The target is trafficking particle complex subunit 2 from Babesia, part of a complex involved in vesicle transport. Its binding site combines a helical face with neighbouring strand and loop residues, offering nonpolar patches bordered by polar and acidic groups.

Target sequence: MASENNSVVYIAVIGEQRELIVSRAFGNADEAQLQLSAYAAMDVIQEKMVIQHYSATPGEQSDPYLGFITPTLLGEEFYKVHAYMAATGFTIIAIFDEHDAPLESIRQLFEKIHILFANTMCNPFMSMKFHSPRFYAGLEKIASEFTTSH

The starting design, a helical minibinder of 94 residues: HSEREERERISREAAEVKERLERAIRRLEERRRRGGGSGEEAKKDEQYLSFFRKLLKHLEEYAKAGDYELVRDFILFAKAIFRLDEEHERERRQ

Predicted structure:
């Protein structure tokens, strides 16, 4: 049974070769539309980076939290797509409902997802580690805690 | 003034995107009428058709409302969907 009031509706992790490593929808949202939206967000990120490549700060470490990337459309409402690009080349996509959340809360969400992902990556003994019940429970806990915290 | 020029640029780009959305919708509707491809290909066609129809509706609404920031965001999203659709079409032709 999905939460009716979940403010995070989708989490994906996309690899450097555009492979979908993690895909988890929360609630009753159309997962196929959310997945397509995540891939569209990857293209928007690339487009924004090309447009702004001369505005990058030389010599500084980039902030991995990219912020708001694009709206997307689900039914009659639009949702907000945010991204976080890890130094390892993985991109974490989170799709939020139409309600605003504090940017610091969203950053903390991404940091928790990144830690869970990194810890799972470091487990050499599970070939299907990103499809395990433990990993899914970890994502569910992170999304649920974000929703109840505001 | 540069803000007026920006609004006119966004409006022109929105009109171009609208025409492109309309063409994509007609192509996918025609393919559906002809019986489409495989079940997998038909499923993806329905995904893109759904996105294009919703984009067209929202782009028109926000352009009429004069919400140029939101129109700009939706233009970028539409362009991303067009690129994914083009890649899907190329793969289908192989």
């Amino acid at each position: 049974m999905a939460s009716e009031n979940n403010s995070v509706v989708y989490i994906a992790v996309i690899g450097e070769q555009r492979e979908l490593i993690v895909s988890r929808a929360f609630g009753n949202a159309d997962e196929a539309q959310l997945q397509l939206s995540a891939y569209a967000a990857m293209d928007v990120i690339q487009e924004k980076m090309v447009i702004q490549h001369y505005s990058a700060t030389p010599g500084e470490q980039s902030d991995p939290y990219l912020g708001f990337i694009t709206p997307t459309l689900l039914g009659e409402e639009f949702y907000k797509v945010h991204a976080y690009m890890a130094a390892t080349g993985f991109t974490i996509i989170a799709i939020f409902d139409e309600h605003d959340a504090p940017l610091e809360s969203i950053r903390q969400l991404f940091e928790k997802i990144h830690i869970l992902f990194a810890n799972t990556m470091c487990n050499p003994f599970m070939s299907m580690k990103f499809h395990s019940p433990r990993f899914y429970a970890g994502l569910e806990k992170i999304a649920s805690e974000f929703t109840t915290s505001h | 003034h540069s803000e007026r020029e920006e609004r006119e640029r966004i409006s022109r780009e929105a009109a171009e995107v609208k025409e492109r959305l309309e063409r994509a919708i007609r192509r996918l509707e025609e393919r559906r009428r002809r019986g489409g491809g495989s079940g997998e290909e038909a499923k993806k066609d329905e995904q893109y058709l759904s996105f294009f129809r919703k984009l067209l509706k929202h782009l028109e609404e926000y352009a009429k409302a004069g919400d140029y920031e939101l129109v700009r965001d939706f233009i970028l999203f539409a362009k991303a969907i067009f690129r994914l659709d083009e890649e899907h079409e190329r793969e289908r032709r192989q």

All structures and effects here are computed rather than measured, with each outcome resting on how a structure prediction model scores the interface. Each round alters the working design, the best so far, and substitutions carry forward only if they improve on it.

Problem: Round 1 changes Tyr48 to Leu in the binder's second helix, where the tyrosine rests against target Leu36. How does the design fare?

Solution: It is far inferior by the score, and the model cannot place the binder confidently. Leucine may lack the reach or broad surface that the ring supplies.

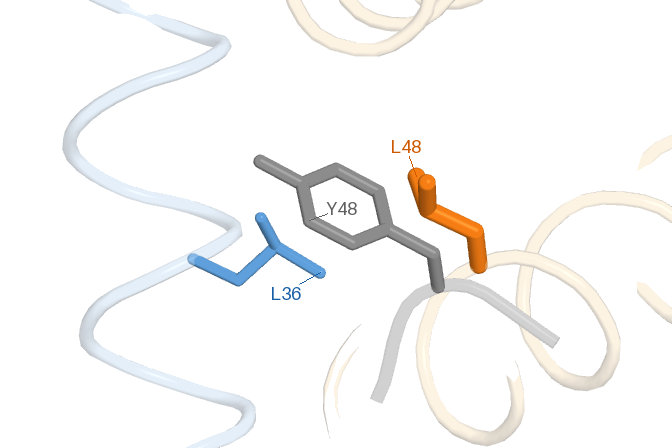
Tyr48 to Leu beside target Leu36, with the old side chain gray, the new one orange and the target's residues blue. Each close-up shows one of several predicted models, with close polar atoms joined by dashes; the description keeps to bonds found in a majority of the models.

Problem: Round 2 changes Phe51 to Tyr, also in the second helix. The phenylalanine touches target Gln33 and Leu36. What does adding a hydroxyl do?

Solution: The variant is far inferior by the score. No reliable binding arrangement emerges, perhaps because the site has no room for a longer rigid side chain.

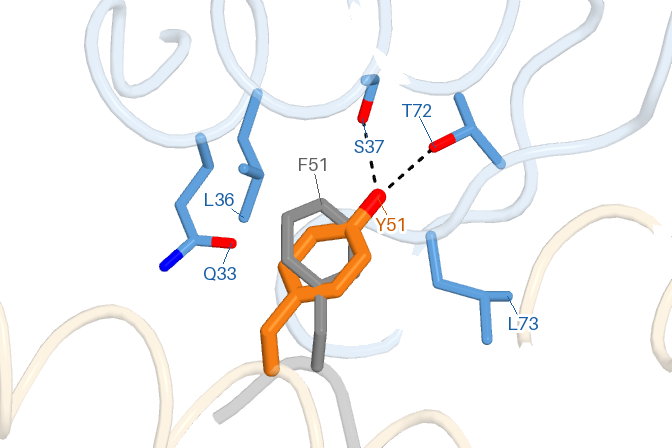
Phe51 to Tyr among target Gln33, Leu36, Ser37, Thr72 and Leu73.

Problem: Lys57, in the binder's second helix, forms a salt bridge with target Glu76. What follows when round 3 changes Lys57 to Ser?

Solution: By the score, the result is inferior. Serine makes no lasting target contact, and binder Leu70 loses touch with target Phe78. The long, positive lysine probably helps secure this acidic loop.

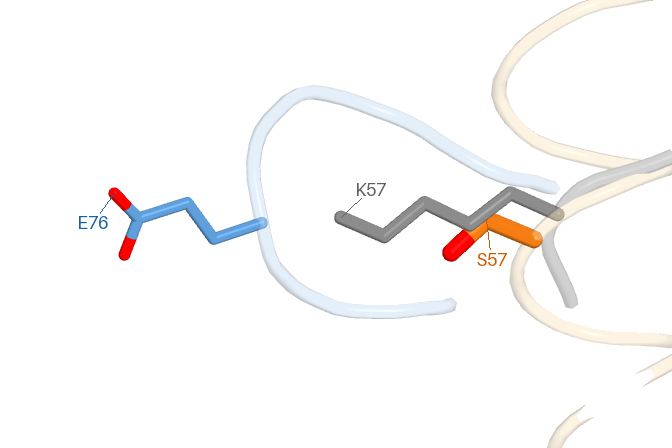
Lys57 to Ser near target Glu76.

Problem: Round 4 changes Leu55 to Val in the second helix, where the leucine meets Leu73 of the target loop. How do the two compare?

Solution: Valine is far inferior by the score and leaves the binder's placement uncertain. Shorter and branched near the backbone, it may both reach the loop poorly and suit the helix less well.

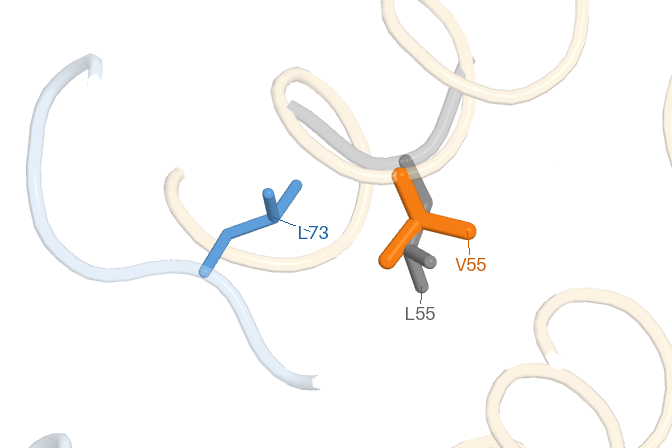
Leu55 to Val beside target Leu73.

Problem: Round 5 changes Phe51 to Gln, replacing the ring that lies against target Gln33 and Leu36. What is the effect?

Solution: This substitution is far superior by the score and enters the working design. Gln51 keeps the contact with target Leu36 and hydrogen bonds to target Gln33 and the backbone of Leu73. Binder Phe77 gains contact with target Thr70, while binder Ser50 loses its bond to Gln33. A flexible amide seems to satisfy polar groups that neither aromatic ring could.

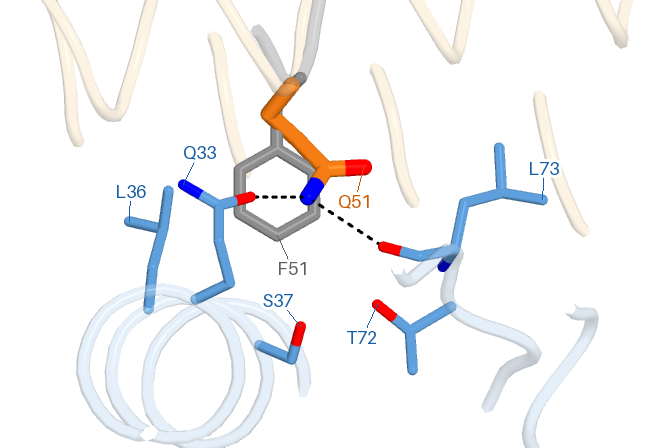
Phe51 to Gln among target Gln33, Leu36, Ser37, Thr72 and Leu73.

Problem: Leu76, in the binder's third helix, only grazes target Val44, Glu47 and Lys48. Round 6 changes Leu76 to Phe. What happens?

Solution: The score is about the same, so leucine stays. The ring merely brushes target Val44 and Glu47, apparently adding little, although binder Arg83 gains a salt bridge with Glu47.

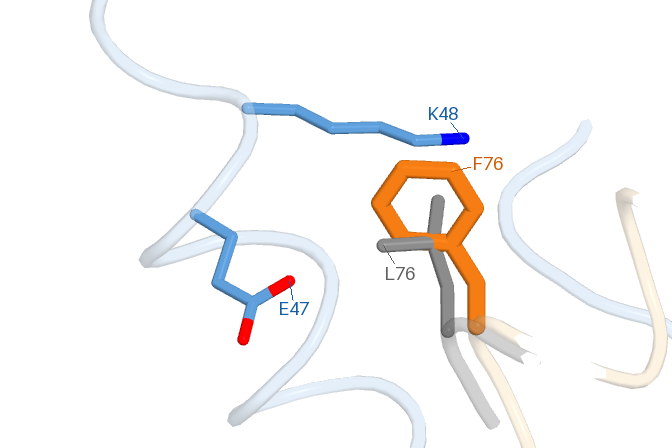
Leu76 to Phe near target Glu47 and Lys48.

Problem: Round 7 changes Asp73 to Asn and Leu84 to Gly in the third helix. The aspartate contacts target Pro71, and the leucine contacts target Tyr39 and Ala40. How does the pair fare?

Solution: It is far inferior by the score, with no dependable model of the complex. Glycine removes a packing side chain and could loosen the helix, but this round cannot separate that from the lost charge at position 73.

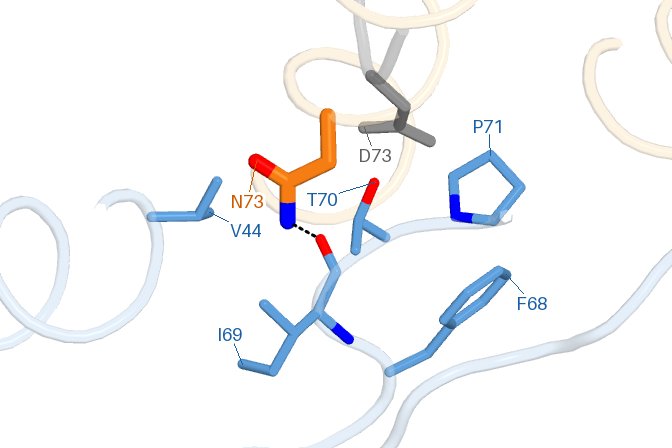
Asp73 to Asn near target Val44, Phe68, Thr70 and Pro71.

Problem: Round 8 combines Gln47 to Leu with Leu76 to Phe. Gln47, in the binder's second helix, touches target Ala32 and makes a backbone hydrogen bond with target Gln33, while binder Leu76 skims the target helix. What results?

Solution: The combination is superior by the score, and both substitutions are kept. Leu47 nestles against target Ala32, Gln33 and Leu36, and Phe76 meets target Glu47 and Ile51. Binder Leu84 regains contact with target Leu36, though Gln51 loses its bond to target Gln33 and Phe77 leaves target Thr70. Since Phe76 alone changed little, added nonpolar packing by Leu47 probably matters, by itself or together with the ring.

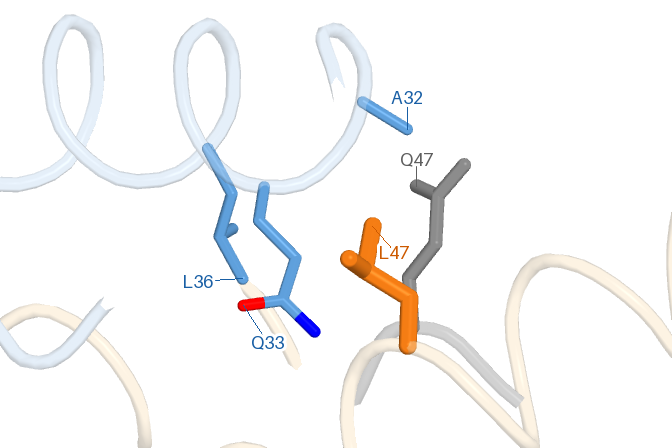
Gln47 to Leu beside target Ala32, Gln33 and Leu36.

Problem: Round 9 changes Lys79 to Arg at a third-helix position with no consistent target contact. Does the score move?

Solution: It stays about level, and lysine remains. Arginine preserves the charge and likewise finds no steady partner, which may explain the result, although binder Gln51 recovers its bond to target Gln33.

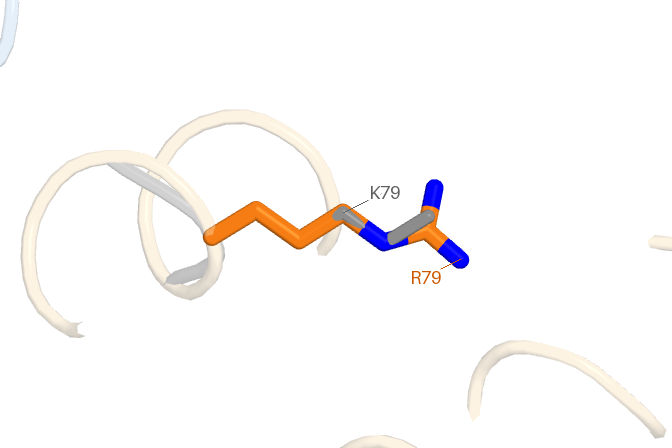
Lys79 to Arg, with no target residue near enough to show.

Problem: Round 10 changes Arg7 to Gln in the first helix and Phe77 to Tyr in the third. The arginine has no stable target contact, while the ring sits on target Ala40 and Thr72. What is the outcome?

Solution: The designs are comparable by the score, so neither substitution is adopted. Gln7 also lacks a partner, while Tyr77 keeps the ring's contacts and adds a hydrogen bond to target Thr72. That bond may only repay the cost of taking the hydroxyl out of water.

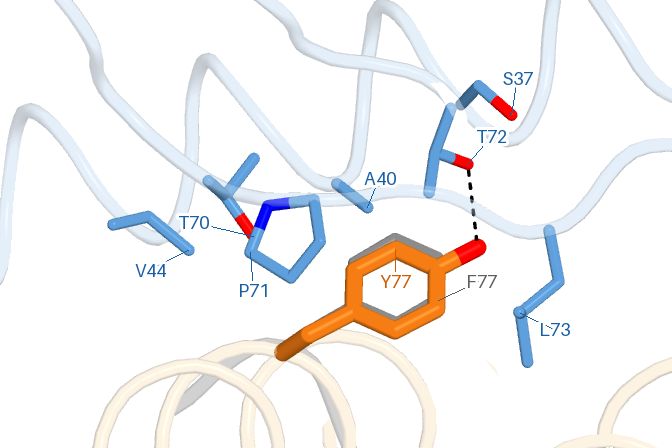
Phe77 to Tyr among target Ala40, Val44, Thr70, Pro71 and Thr72.

Problem: Round 11 changes Tyr62 to Trp in the second helix and Ala80 to Leu in the third. The tyrosine lightly touches target Leu73 and Phe78, and the alanine lies against target Ala40. What do larger side chains do?

Solution: They make the design far inferior by the score, and its docking becomes uncertain. Crowding where the alanines meet is plausible, but the tryptophan could also be responsible.

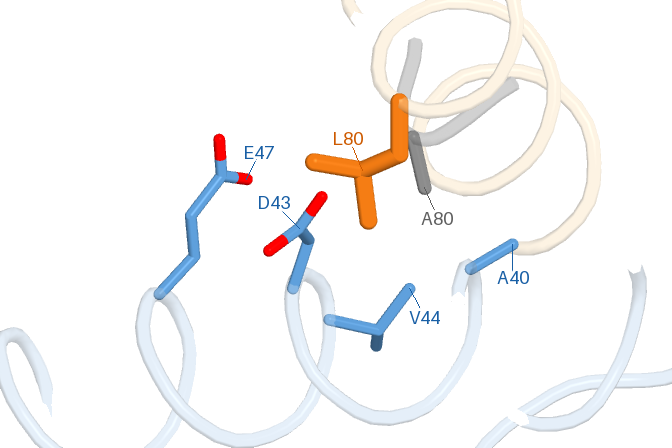
Ala80 to Leu near target Ala40, Asp43, Val44 and Glu47.

Problem: Round 12 changes Leu47 to Ala and Lys54 to Phe in the second helix. The leucine covers target Ala32, Gln33 and Leu36, while the lysine hydrogen bonds to Gln33 and leans on target Leu73. How does this compare?

Solution: By the score, it is far inferior. Ala47 no longer reaches target Leu36, and Phe54 lies along target Leu73, Gly75 and Glu76 without the bond to Gln33. Binder Gln51 gains a hydrogen bond to target Ser37, but binder Leu55 loses contact with Leu73. Either substitution could account for the decline.

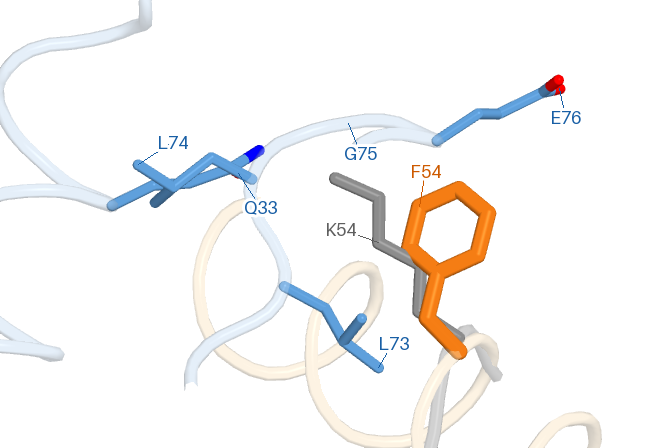
Lys54 to Phe near target Gln33, Leu73, Leu74, Gly75 and Glu76.

Problem: Round 13 changes Lys54 to Glu and Ala80 to Asn. The lysine engages target Gln33 and Leu73, and the alanine meets target Ala40. What happens?

Solution: The pair is far inferior by the score, and the model settles on no trustworthy placement. Glutamate may be repelled by the acidic target loop, or asparagine may be too large and polar beside target Ala40.

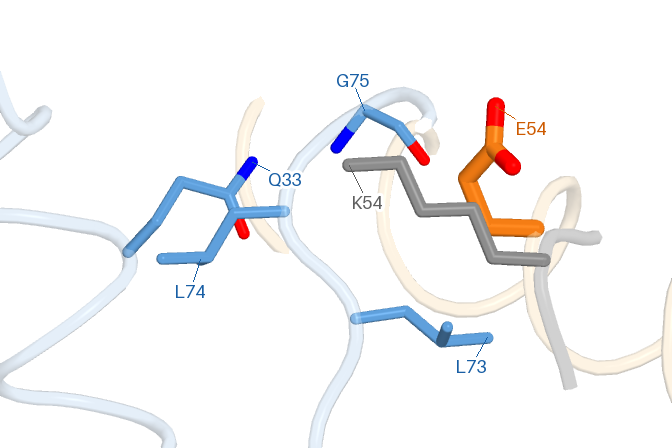
Lys54 to Glu near target Gln33, Leu73, Leu74 and Gly75.

Problem: Round 14 changes Leu55 to Thr, where the leucine packs against target Leu73. How does threonine fare?

Solution: It is inferior by the score. Thr55 hardly reaches Leu73, and binder Lys57 loses its salt bridge with target Glu76. New contacts from binder Lys54, Phe76 and Phe77 to target Gly75, Val44 and Thr70, respectively, do not make up the difference. As with valine, a short, branched side chain seems a poor replacement.

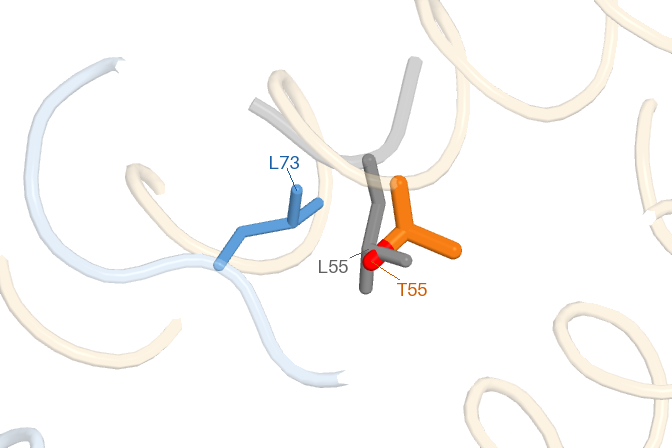
Leu55 to Thr beside target Leu73.

Problem: Binder Leu84 rests on target Leu36, Tyr39 and Ala40. What follows when round 15 changes Leu84 to Glu?

Solution: The score rates this variant far inferior. Glu84 still touches target Leu36 and Tyr39 and forms a salt bridge with target Arg18. However, it loses Ala40 and approaches the negative target Asp43, whose salt bridge with binder Arg83 disappears. Repulsion and reduced packing probably outweigh the new pairing.

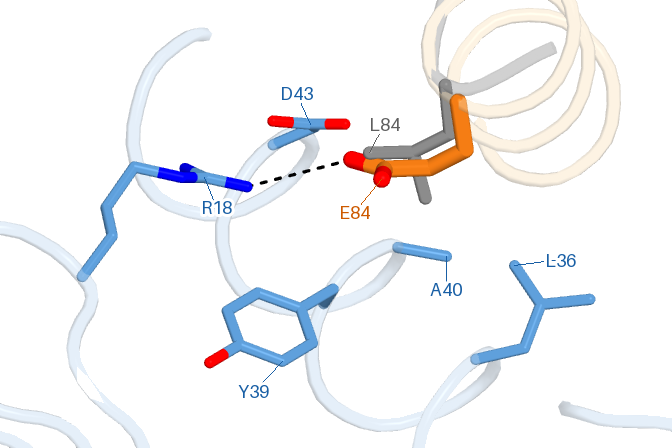
Leu84 to Glu among target Arg18, Leu36, Tyr39, Ala40 and Asp43.

Problem: Round 16 changes Ile81 to Leu in the third helix, where the isoleucine contacts target Leu36 and Ala40. What does moving the branch do?

Solution: The score is essentially unchanged, and isoleucine is retained. Leu81 keeps the same partners, suggesting that either shape fits. Binder Leu47, Gln51 and Leu84 lose contact with target Leu36, while Gln51 regains its bond to target Gln33.

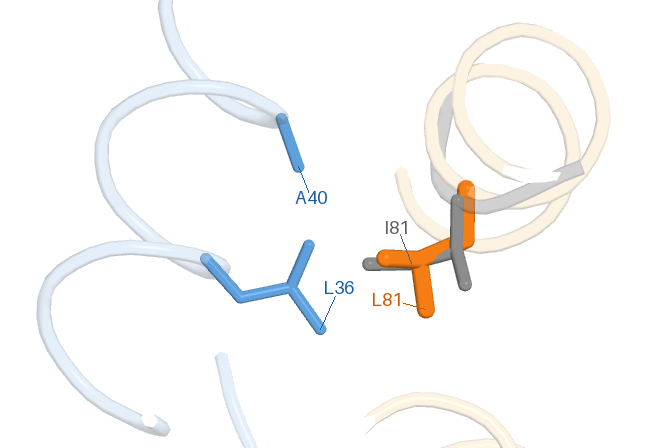
Ile81 to Leu beside target Leu36 and Ala40.

Problem: Round 17 changes Phe76 to Gln and Leu84 to Lys. The ring touches target Glu47 and Ile51, and the leucine touches target Leu36, Tyr39 and Ala40. What is the result?

Solution: This variant is inferior by the score. Gln76 contacts target Val44 instead of the ring's partners. Lys84 keeps target Leu36 and Tyr39 and forms a salt bridge with target Asp43, but loses Ala40 and sits near the positive target Arg18. Either charge at position 84 thus appears to meet a repelling neighbour, although losing Phe76 may also contribute.

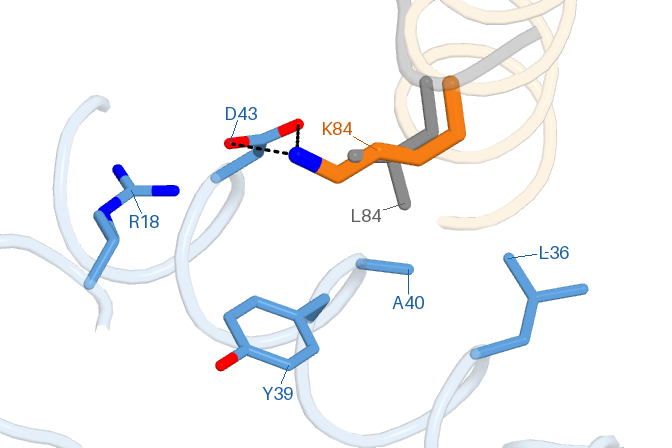
Leu84 to Lys among target Arg18, Leu36, Tyr39, Ala40 and Asp43.

The best design overall comes from round 8 and carries Gln47 to Leu, Phe51 to Gln and Leu76 to Phe. It is far superior to the start by the score, and its interface is predicted with confidence.

Final sequence: HSEREERERISREAAEVKERLERAIRRLEERRRRGGGSGEEAKKDELYLSQFRKLLKHLEEYAKAGDYELVRDFIFFAKAIFRLDEEHERERRQ

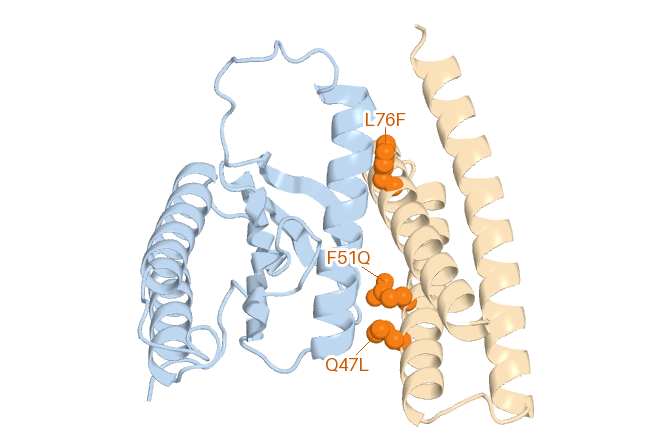
The final complex, with the target pale blue, the binder pale orange and the side chains that differ from the start as orange spheres.

The predictions favor a binder that covers target Leu36, Ala40 and Leu73 with nonpolar side chains while satisfying nearby polar groups. On the binder's second helix, that means leucine at 47 and 55, tyrosine at 48, lysine at 57 to pair with target Glu76, and especially glutamine at 51 to reach the target loop's backbone. Lysine at 54 also appears preferable, though it is varied only alongside other substitutions.

On the third helix, the modelled interface uses an aromatic ring at 77, isoleucine or leucine at 81, and uncharged leucine at 84. Evidence for phenylalanine at 76 and a small alanine at 80 is less direct. Binder His58, Leu70 and Phe74 also contact the target loop but are never varied. The predictions argue against rings at 51, short branched residues at 55 and charges at 84, and they show that an extra hydrogen bond or salt bridge need not improve a design.